Nanobody mutations at the GspL periplasmic domain

The surface this nanobody covers is a helix and a neighbouring strand on the GspL/EpsL periplasmic domain-containing protein of Enterobacteriaceae. Nothing here is measured: the structures and outcomes all come from computational prediction.

Target sequence: YNEAVPLLYHLQTLLLEHPELQLMEANYSQKQKSLTLKMSAKSEANIDRFCELTQSWLPMEKTEKDPVSGVWTVRNSGK

Starting nanobody: QVQLQESGGGLVQAGGSLRLSCAAAGRTGIVLVMGWFRQAPGKEREFVGTMLWGIGRTYYADSVKGRFIISRDNAKNTVYLQMNSLKPEDTAVYYCAAGFNNSRDESAFAYWGQGTQVTVSS

The predicted pose of the binder on its target:
Amino acid sequence: YNEAVPLLYHLQTLLLEHPELQLMEANYSQKQKSLTLKMSAKSEANIDRFCELTQSWLPMEKTEKDPVSGVWTVRNSGK
Amino acid sequence: QVQLQESGGGLVQAGGSLRLSCAAAGRTGIVLVMGWFRQAPGKEREFVGTMLWGIGRTYYADSVKGRFIISRDNAKNTVYLQMNSLKPEDTAVYYCAAGFNNSRDESAFAYWGQGTQVTVSS
């Protein structure tokens, strides 16, 4: 949990700096030690940039886009 | 999935104080913003204030700024609304809300409590 506080601070700071990104859902699985984010953006490039900006403190990978909603799933496996 | 439960509402005299609590529970869901909205009879629900959970910064509606204070207890996943110098126009159902994006717009909040009544008598 001590590690979680710095993560939330960094994530929220980044989202404030990038209003083209909207976080729609966030889930953390203690069992799998993974963080999953559902995000909308004006373009896929915005999601790719998000993943680049998080690499230094939380490696995130774009995993899928919901074909109905257009929302991207971005995941860190926690390893 | 986050479940919110408000408590602390009641009847109070004008000029008095009241503290509302909102406890957040959930197995896997995370939120980044928690806040308070209120709805007076016959009016639309309006923004009261929010706290950015990661950063700890607070924002308030002009009508309550300086009188209402949002605080948190991280260990209990609880946010508080301390309401001071209460006025009859503060009478409303107060709702706890939670979401992910910094916004004053209620549509940006994914999770809502059931509401707690605050009545300020003159």
């Amino acid at each position: 949990y001590n590690e979680a506080v710095p993560l939330l601070y960094h994530l929220q700071t980044l989202l404030l700096e990038h209003p083209e990104l909207q976080l729609m859902e966030a889930n953390y699985s203690q069992k799998q030690k993974s963080l999953t984010l559902k995000m909308s953006a004006k373009s896929e490039a915005n999601i790719d940039r998000f993943c680049e900006l998080t690499q230094s403190w939380l490696p995130m990978e774009k995993t899928e886009k919901d074909p109905v909603s257009g929302v991207w799933t971005v995941r860190n496996s926690g390893k | 999935q986050v479940q919110l439960q408000e408590s602390g509402g009641g009847l109070v005299q004008a000029g008095g104080s009241l503290r509302l609590s909102c406890a957040a529970a959930g197995r896997t869901g995370i939120v980044l913003v928690m806040g308070w909205f209120r709805q007076a009879p016959g009016k639309e629900r309006e923004f009261v204030g929010t706290m950015l959970w990661g950063i700890g910064r607070t924002y308030y509606a002009d009508s309550v700024k300086g009188r209402f204070i949002i605080s948190r207890d991280n260990a209990k996943n609880t946010v508080y609304l301390q309401m001071n110098s209460l006025k009859p126009e503060d009478t409303a159902v107060y709702y706890c809300a939670a979401g992910f994006n910094n916004s004053r717009d209620e549509s940006a909040f994914a999770y809502w409590g059931q509401g707690t009544q605050v009545t300020v008598s003159s």

Numbering runs sequentially along each chain, not by an antibody scheme. The target's helix presents Leu8, Tyr9, Leu11, Gln12 and Leu16, and its strand runs from Gln22 to Tyr28. All mutations are in the binder, and each step is compared with the current lead, initially the starting nanobody.

Step 1. Consider L52P/N101L. Does it raise, lower, or preserve binding to the target? Prediction: It lowers it sharply. In the lead, binder Leu52 rests against target Gln12 and Leu16, while binder Asn101 hydrogen-bonds to target Gln22 and the Leu23 backbone. The variant cannot be placed reliably. Leucine has no side-chain hydrogen bonds to offer, and proline may distort CDR2, so either could be responsible.

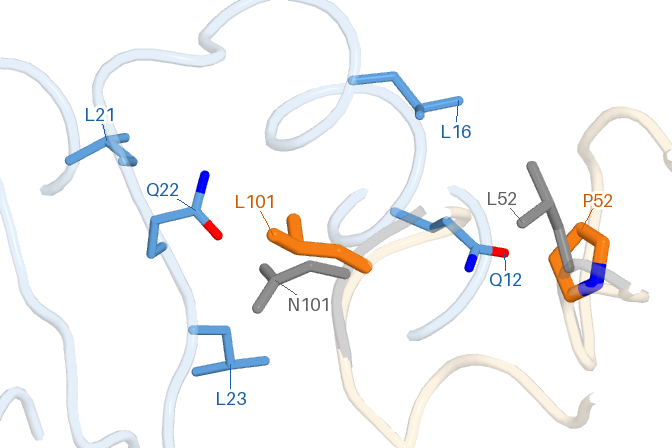
L52P/N101L overlaid on the earlier pose near target Gln12, Leu16, Gln22 and Leu23, with old side chains gray, new ones orange and target residues blue. Only one of the repeated predictions is pictured each time, with dashes for its possible hydrogen bonds; the text goes by what most predictions agree on, which may be fewer bonds.

Step 2. Does V33I/L52I strengthen how the binder holds onto the target? Prediction: No, binding gets much weaker. Binder Val33 only grazes target Gln12, whereas Leu52 lies against Gln12 and Leu16. Both replacements stay hydrophobic, yet no dependable complex emerges. Extra bulk at 33 or branching nearer the backbone at 52 may spoil a close fit.

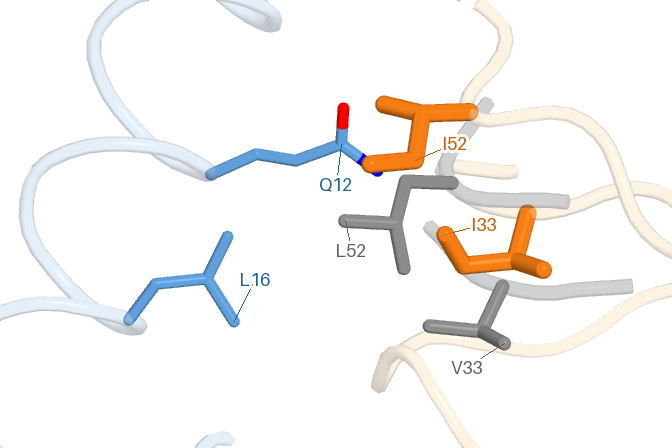
V33I/L52I beside target Gln12 and Leu16.

Step 3. Would the W53Q/F100I variant bind the target more weakly than the current lead, or more strongly? Prediction: More weakly, most likely. Binder Trp53 makes only glancing contact with target Leu8 and Gln12, but Phe100 spreads along the target strand from Leu23 to Ala26. The variant's position is uncertain. Losing that broad ring is a plausible cause, though the change at 53 may contribute.

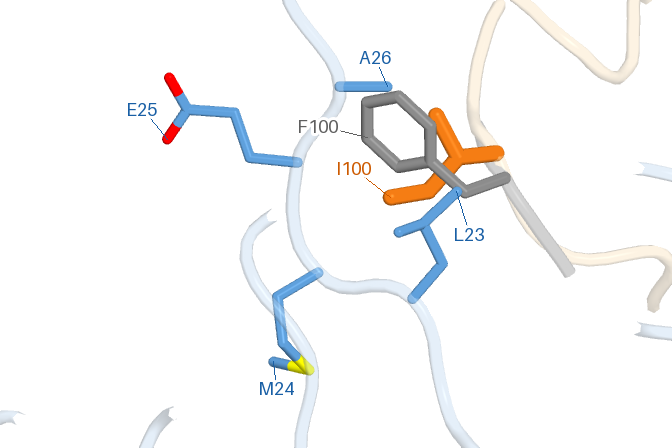
F100I with target Leu23, Met24, Glu25 and Ala26.

Step 4. Does the L52H/I55Y variant gain or lose affinity compared with the current lead? Prediction: It loses a great deal. Binder Leu52 and Ile55 together cover target Tyr9, Gln12 and Leu16 with aliphatic side chains. With the replacements, the model finds no trustworthy arrangement. Rigid, partly polar rings may fit poorly against this helix face.

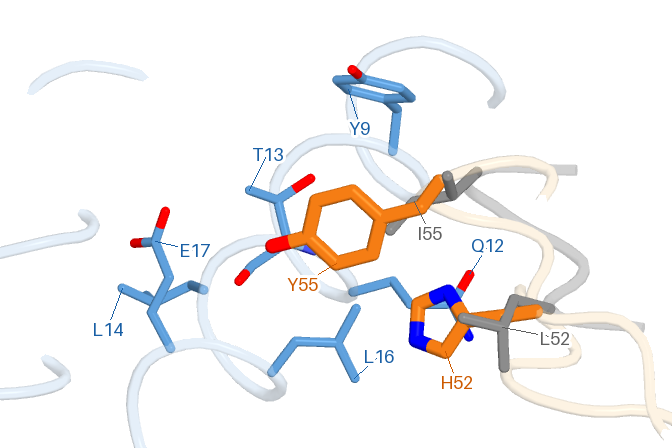
L52H/I55Y overlaid on the earlier pose near target Tyr9, Gln12 and Leu16.

Step 5. Relative to the current lead, is I30T/N101D a tighter or a looser binder? Prediction: Looser. Binder Ile30 nestles among target Leu8, Ala26 and Tyr28 and pairs its backbone with Ala26. The variant has no well-defined binding mode. Threonine brings a hydroxyl to a greasy site, and aspartate lacks the amide donor with which binder Asn101 may engage target Gln22 and Leu23; either could hurt.

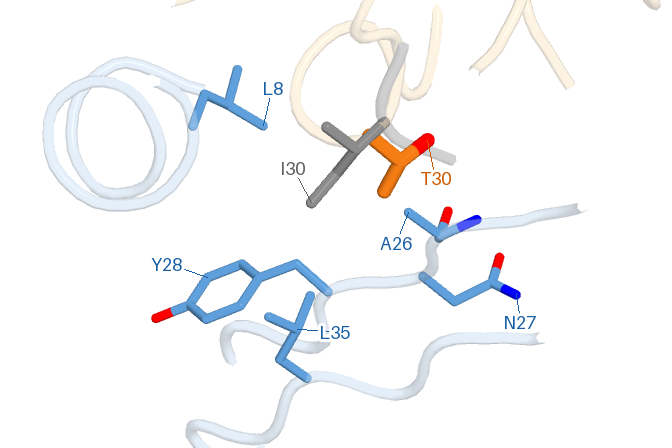
I30T among target Leu8, Ala26, Tyr28 and Leu35.

Step 6. How is binding affected by V33H/G54M? Prediction: Very negatively. Binder Val33 sits at the fringe of target Gln12, and the Gly54 backbone hydrogen-bonds to that same residue. No clear docking survives. Glycine permits tight approaches and unusual backbone angles that methionine may prevent, although histidine at 33 could also disturb the fit.

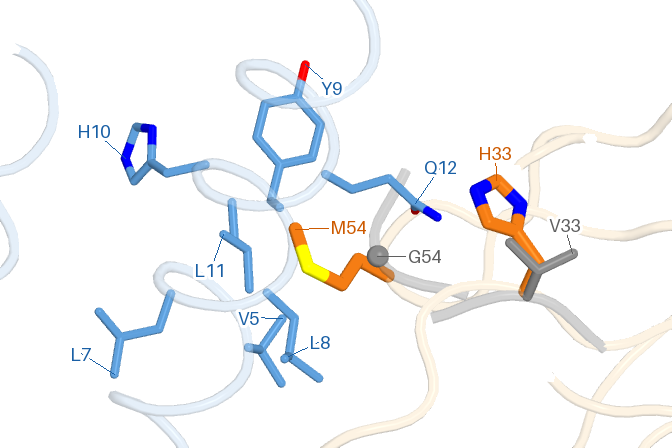
V33H/G54M overlaid on the earlier pose near target Leu8, Tyr9 and Gln12.

Step 7. Consider L52S/I55W. Does it raise, lower, or preserve binding? Prediction: It lowers it greatly. Binder Leu52 reaches target Gln12 and Leu16, and Ile55 leans on Tyr9 and Gln12. The variant's placement is unresolved. Serine offers little nonpolar surface, while tryptophan may be too bulky for the space beside the helix.

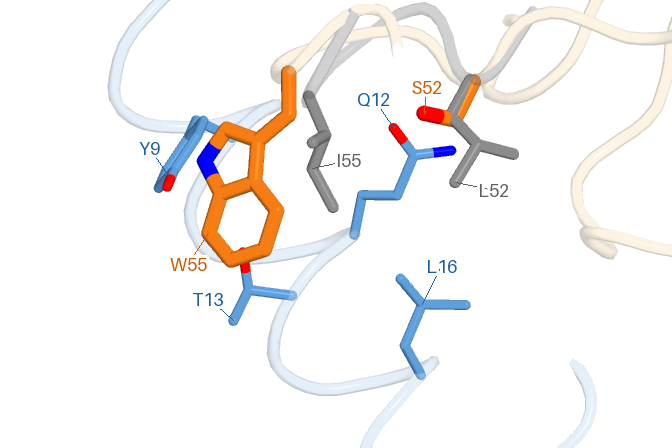
L52S/I55W overlaid on the earlier pose near target Tyr9, Gln12 and Leu16.

Step 8. Does G29D/V33H strengthen the binder's hold on the target? Prediction: No, binding gets far weaker. Binder Gly29 merely brushes target Ala26 and Asn27, and Val33 skims Gln12. These slight contacts do not explain why the model can no longer position the binder. V33H also appears in step 6, which casts suspicion on it without clearing G29D.

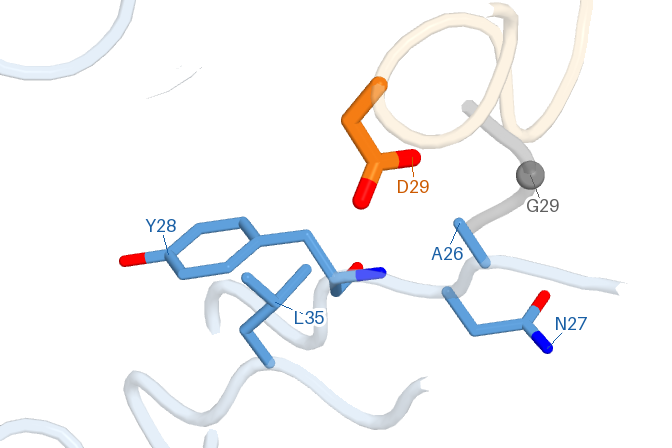
G29D overlaid on the earlier pose near target Ala26, Asn27 and Tyr28.

Step 9. Would L32S/F100Y bind more weakly than the current lead, or more strongly? Prediction: More weakly, most likely. Binder Leu32 bridges target Leu8 and Leu11 on the helix and Leu23 on the strand, which Phe100 also covers. The variant yields no reliable complex. Serine probably leaves the leucine cluster unfilled, and tyrosine's added hydroxyl may carry its own cost.

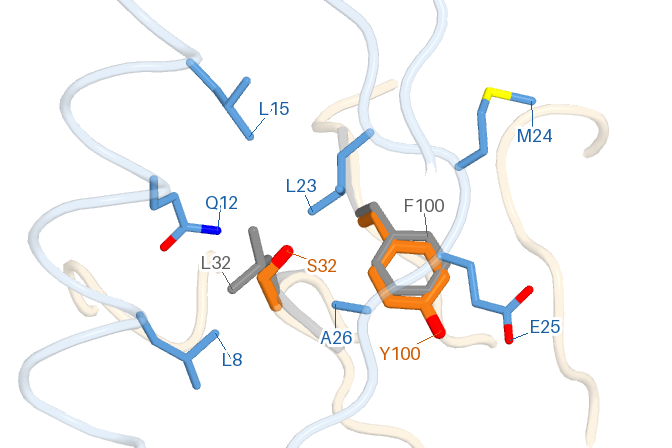
L32S/F100Y with target Leu8, Gln12 and Leu23 through Ala26.

Step 10. Does T28D/I55V gain or lose affinity compared with the current lead? Prediction: It gains affinity. Binder Asp28 gives up threonine's hydrogen bond to target Asn27, but keeps the backbone pairing with target Tyr28 and now lies against that residue. Binder Val55 retains isoleucine's contacts and adds target Leu16. Binder Leu52 and Asn101 lose their packing on target Gln12 and Gln22, respectively. The new contacts may outweigh these losses, and both mutations enter the lead.

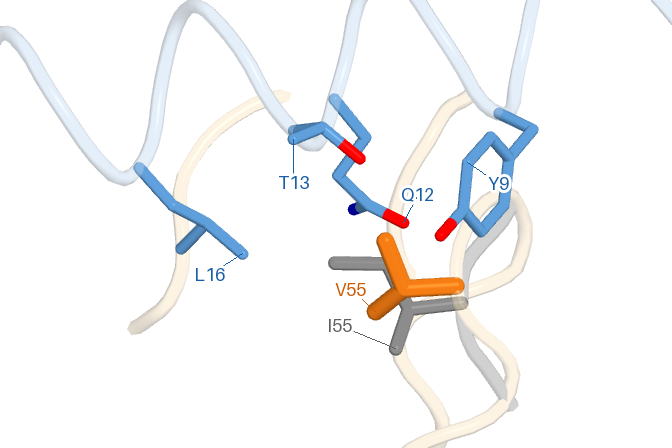
I55V beside target Tyr9, Gln12, Thr13 and Leu16.

Step 11. Relative to the current lead, is L32E/L52F a tighter or a looser binder? Prediction: Much looser. Binder Leu32 sits among target Leu8, Leu11 and Leu23, while Leu52 now rests on Leu16. The model cannot settle on a position for the variant. Burying a carboxylate among leucines is probably costly, and phenylalanine may add crowding at 52.

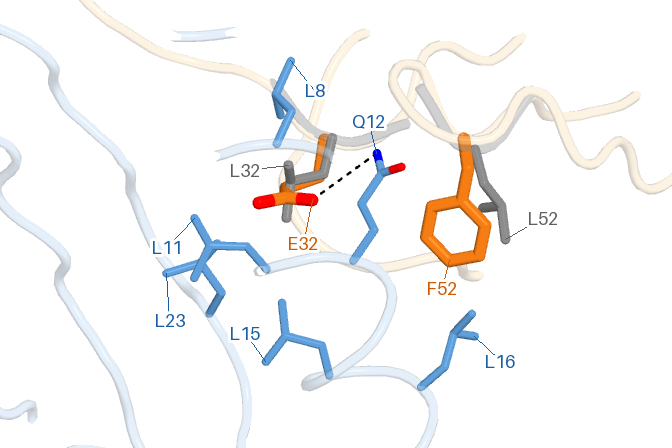
L32E/L52F near target Leu8, Leu11, Leu16 and Leu23.

Step 12. How is binding affected by L52Y/F100H? Prediction: Negatively. Binder Tyr52 keeps target Leu16 and adds Gln12, and binder Asn102 regains contact with Leu16. However, binder His100 holds only target Leu23 and Glu25, losing phenylalanine's reach to Met24 and Ala26. Poorer strand coverage by a smaller, more polar ring may be the cause, though tyrosine's effect cannot be separated.

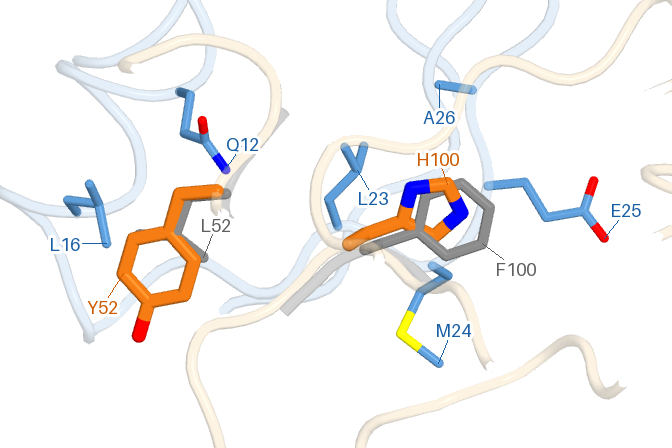
L52Y/F100H with target Gln12, Leu16 and Leu23 through Ala26.

Step 13. Consider W53L/A108D. Does it raise, lower, or preserve binding? Prediction: It raises it. In the current lead, the backbone of binder Trp53 hydrogen-bonds to target Gln12, whereas Leu53 only skirts that residue. Binder position 108 makes no lasting target contact as alanine or aspartate. The contacts therefore leave the gain unexplained. Both mutations are carried forward.

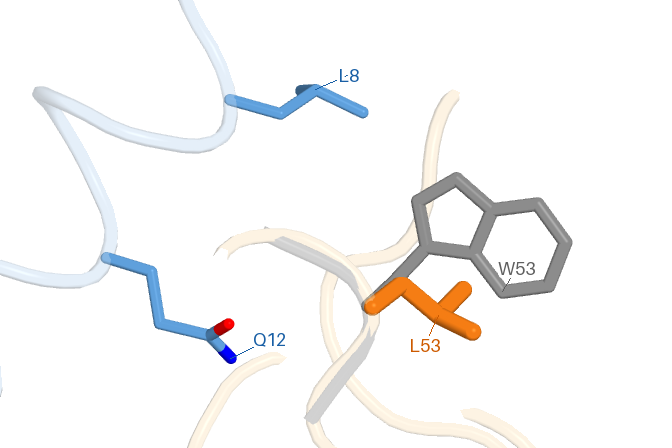
W53L near target Leu8 and Gln12.

Step 14. Does D28Y/V55S strengthen the binder's hold on the target? Prediction: No, binding gets much weaker. The binder's new Tyr28 keeps aspartate's contacts with the target's Tyr28 and adds Ser29. Binder Ile30 and Leu32 also gain packing on target Leu8 and Gln12, respectively. But binder Ser55 hardly reaches target Gln12, losing valine's backbone hydrogen bond there and its packing on Tyr9, Gln12 and Leu16. That lost helix coverage is the likelier cause.

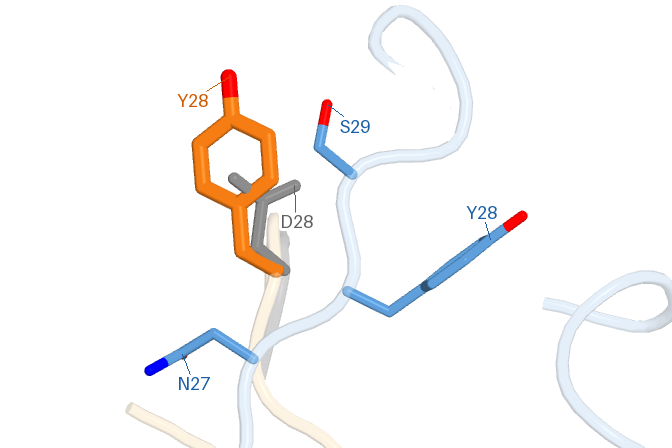
D28Y beside target Asn27, Tyr28 and Ser29.

Step 15. Would D28W/G54N bind more weakly than the current lead, or more strongly? Prediction: Far more weakly, most likely. Binder Asp28 and Gly54 make backbone hydrogen bonds to target Tyr28 and Gln12, respectively. The variant lacks a credible docking. As in step 6, a side chain at 54 may obstruct the approach to the helix, though tryptophan at 28 could share the blame.

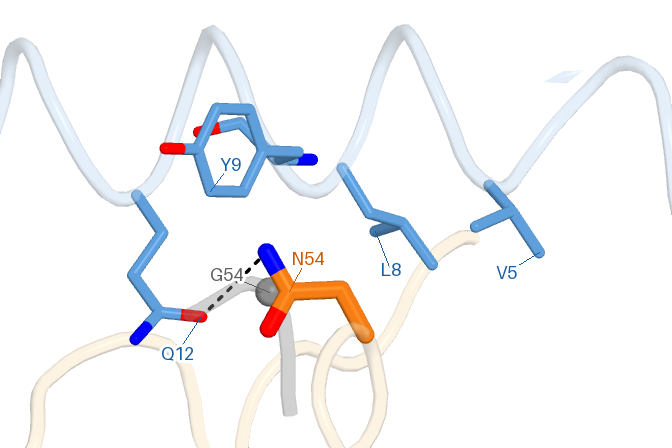
G54N near target Val5, Leu8, Tyr9 and Gln12.

Step 16. Does G29T/N102K gain or lose affinity compared with the current lead? Prediction: It gains affinity. Binder Thr29 hydrogen-bonds to target Asn27, which glycine only brushed. Binder Lys102 lies against target Leu16, presumably using its long hydrocarbon stem, where asparagine had marginal contact. Binder Ile30 gains packing on target Leu8 and Tyr28, and Asn101 on Gln22, while binder Asp28 loses its packing on target Tyr28. Either mutation could help, and both join the lead.

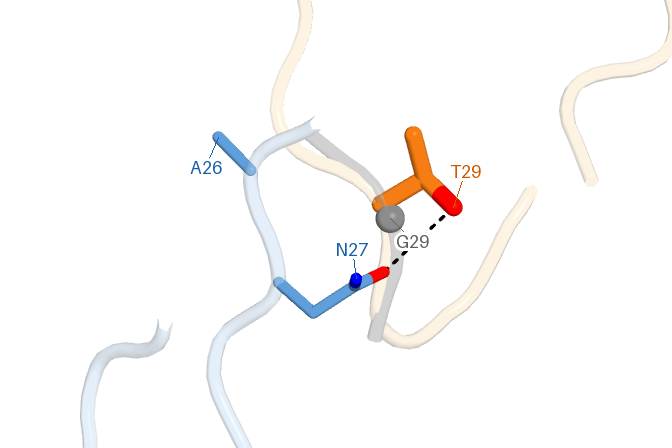
G29T beside target Ala26 and Asn27.

Step 17. Relative to the current lead, is I30K/L32K a tighter or a looser binder? Prediction: Far looser. Binder Ile30 and Leu32 fill the nonpolar surface formed by target Leu8, Leu11, Leu23, Ala26 and Tyr28. With lysines there, no convincing complex forms in the model. Charges probably cannot stay hydrated at these sites, consistent with the polar replacements in steps 5, 9 and 11.

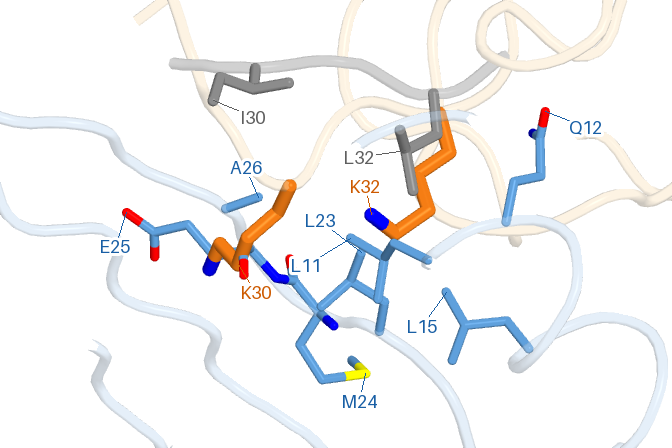
I30K/L32K overlaid on the earlier pose near target Leu11, Gln12, Leu23 and Ala26.

Step 18. How is binding affected by I30V/R57F? Prediction: It isn't, really. Binder Val30 preserves isoleucine's packing on target Leu8, Ala26 and Tyr28, along with the backbone bond to Ala26. Binder Arg57 only grazes target Leu16, and Phe57 makes no persistent contact. A slightly smaller aliphatic residue seems adequate at 30, but the lead stays unchanged.

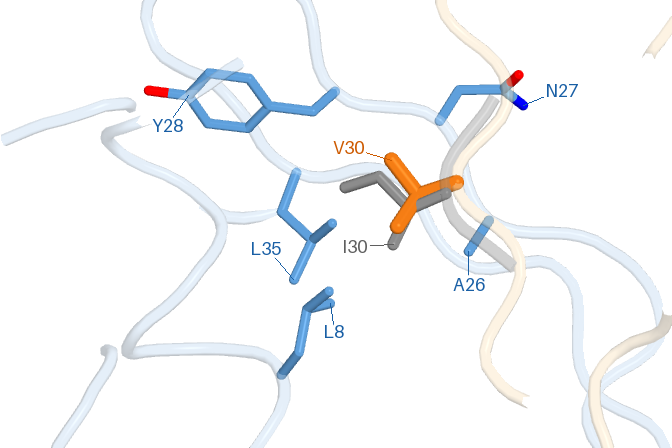
I30V among target Leu8, Ala26, Tyr28 and Leu35.

The best design overall is the lead from step 16, carrying T28D/G29T/W53L/I55V/N102K/A108D. Its interface is modelled with confidence, and it is predicted to bind far better than the starting nanobody.

Final nanobody: QVQLQESGGGLVQAGGSLRLSCAAAGRDTIVLVMGWFRQAPGKEREFVGTMLLGVGRTYYADSVKGRFIISRDNAKNTVYLQMNSLKPEDTAVYYCAAGFNKSRDESDFAYWGQGTQVTVSS

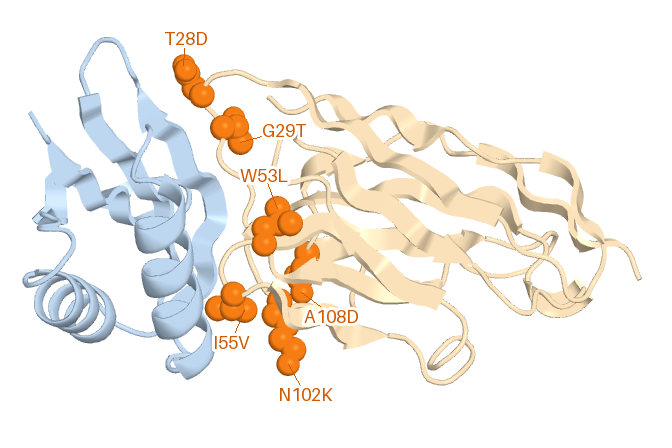
The whole final complex, with the target pale blue, the binder pale orange and side chains that differ from the start as orange spheres.

What does this target want from a binder? Because every step pairs mutations, preferences at single positions remain inferences. The predictions favor a nonpolar core, with isoleucine or valine at binder position 30 and leucine at 32 between the target's helix and strand, and phenylalanine at 100 along target Leu23 to Ala26. On the helix, they favor binder Leu52, Gly54 and a compact aliphatic residue such as Val55, with Lys102 also covering target Leu16.

Hydrogen bonds secure this core in the model. The binder backbone at 28 and 30 pairs with the target strand, and at 32, 54 and 55 it engages target Gln12. Binder Thr29 reaches target Asn27, and Asn101 reaches Gln22 and the Leu23 backbone.

The predictions argue against polar or charged residues at binder positions 30 and 32, large rings or serine at 55, aromatic residues at 28, and the tested replacements for Val33, Leu52, Gly54, Phe100 and Asn101.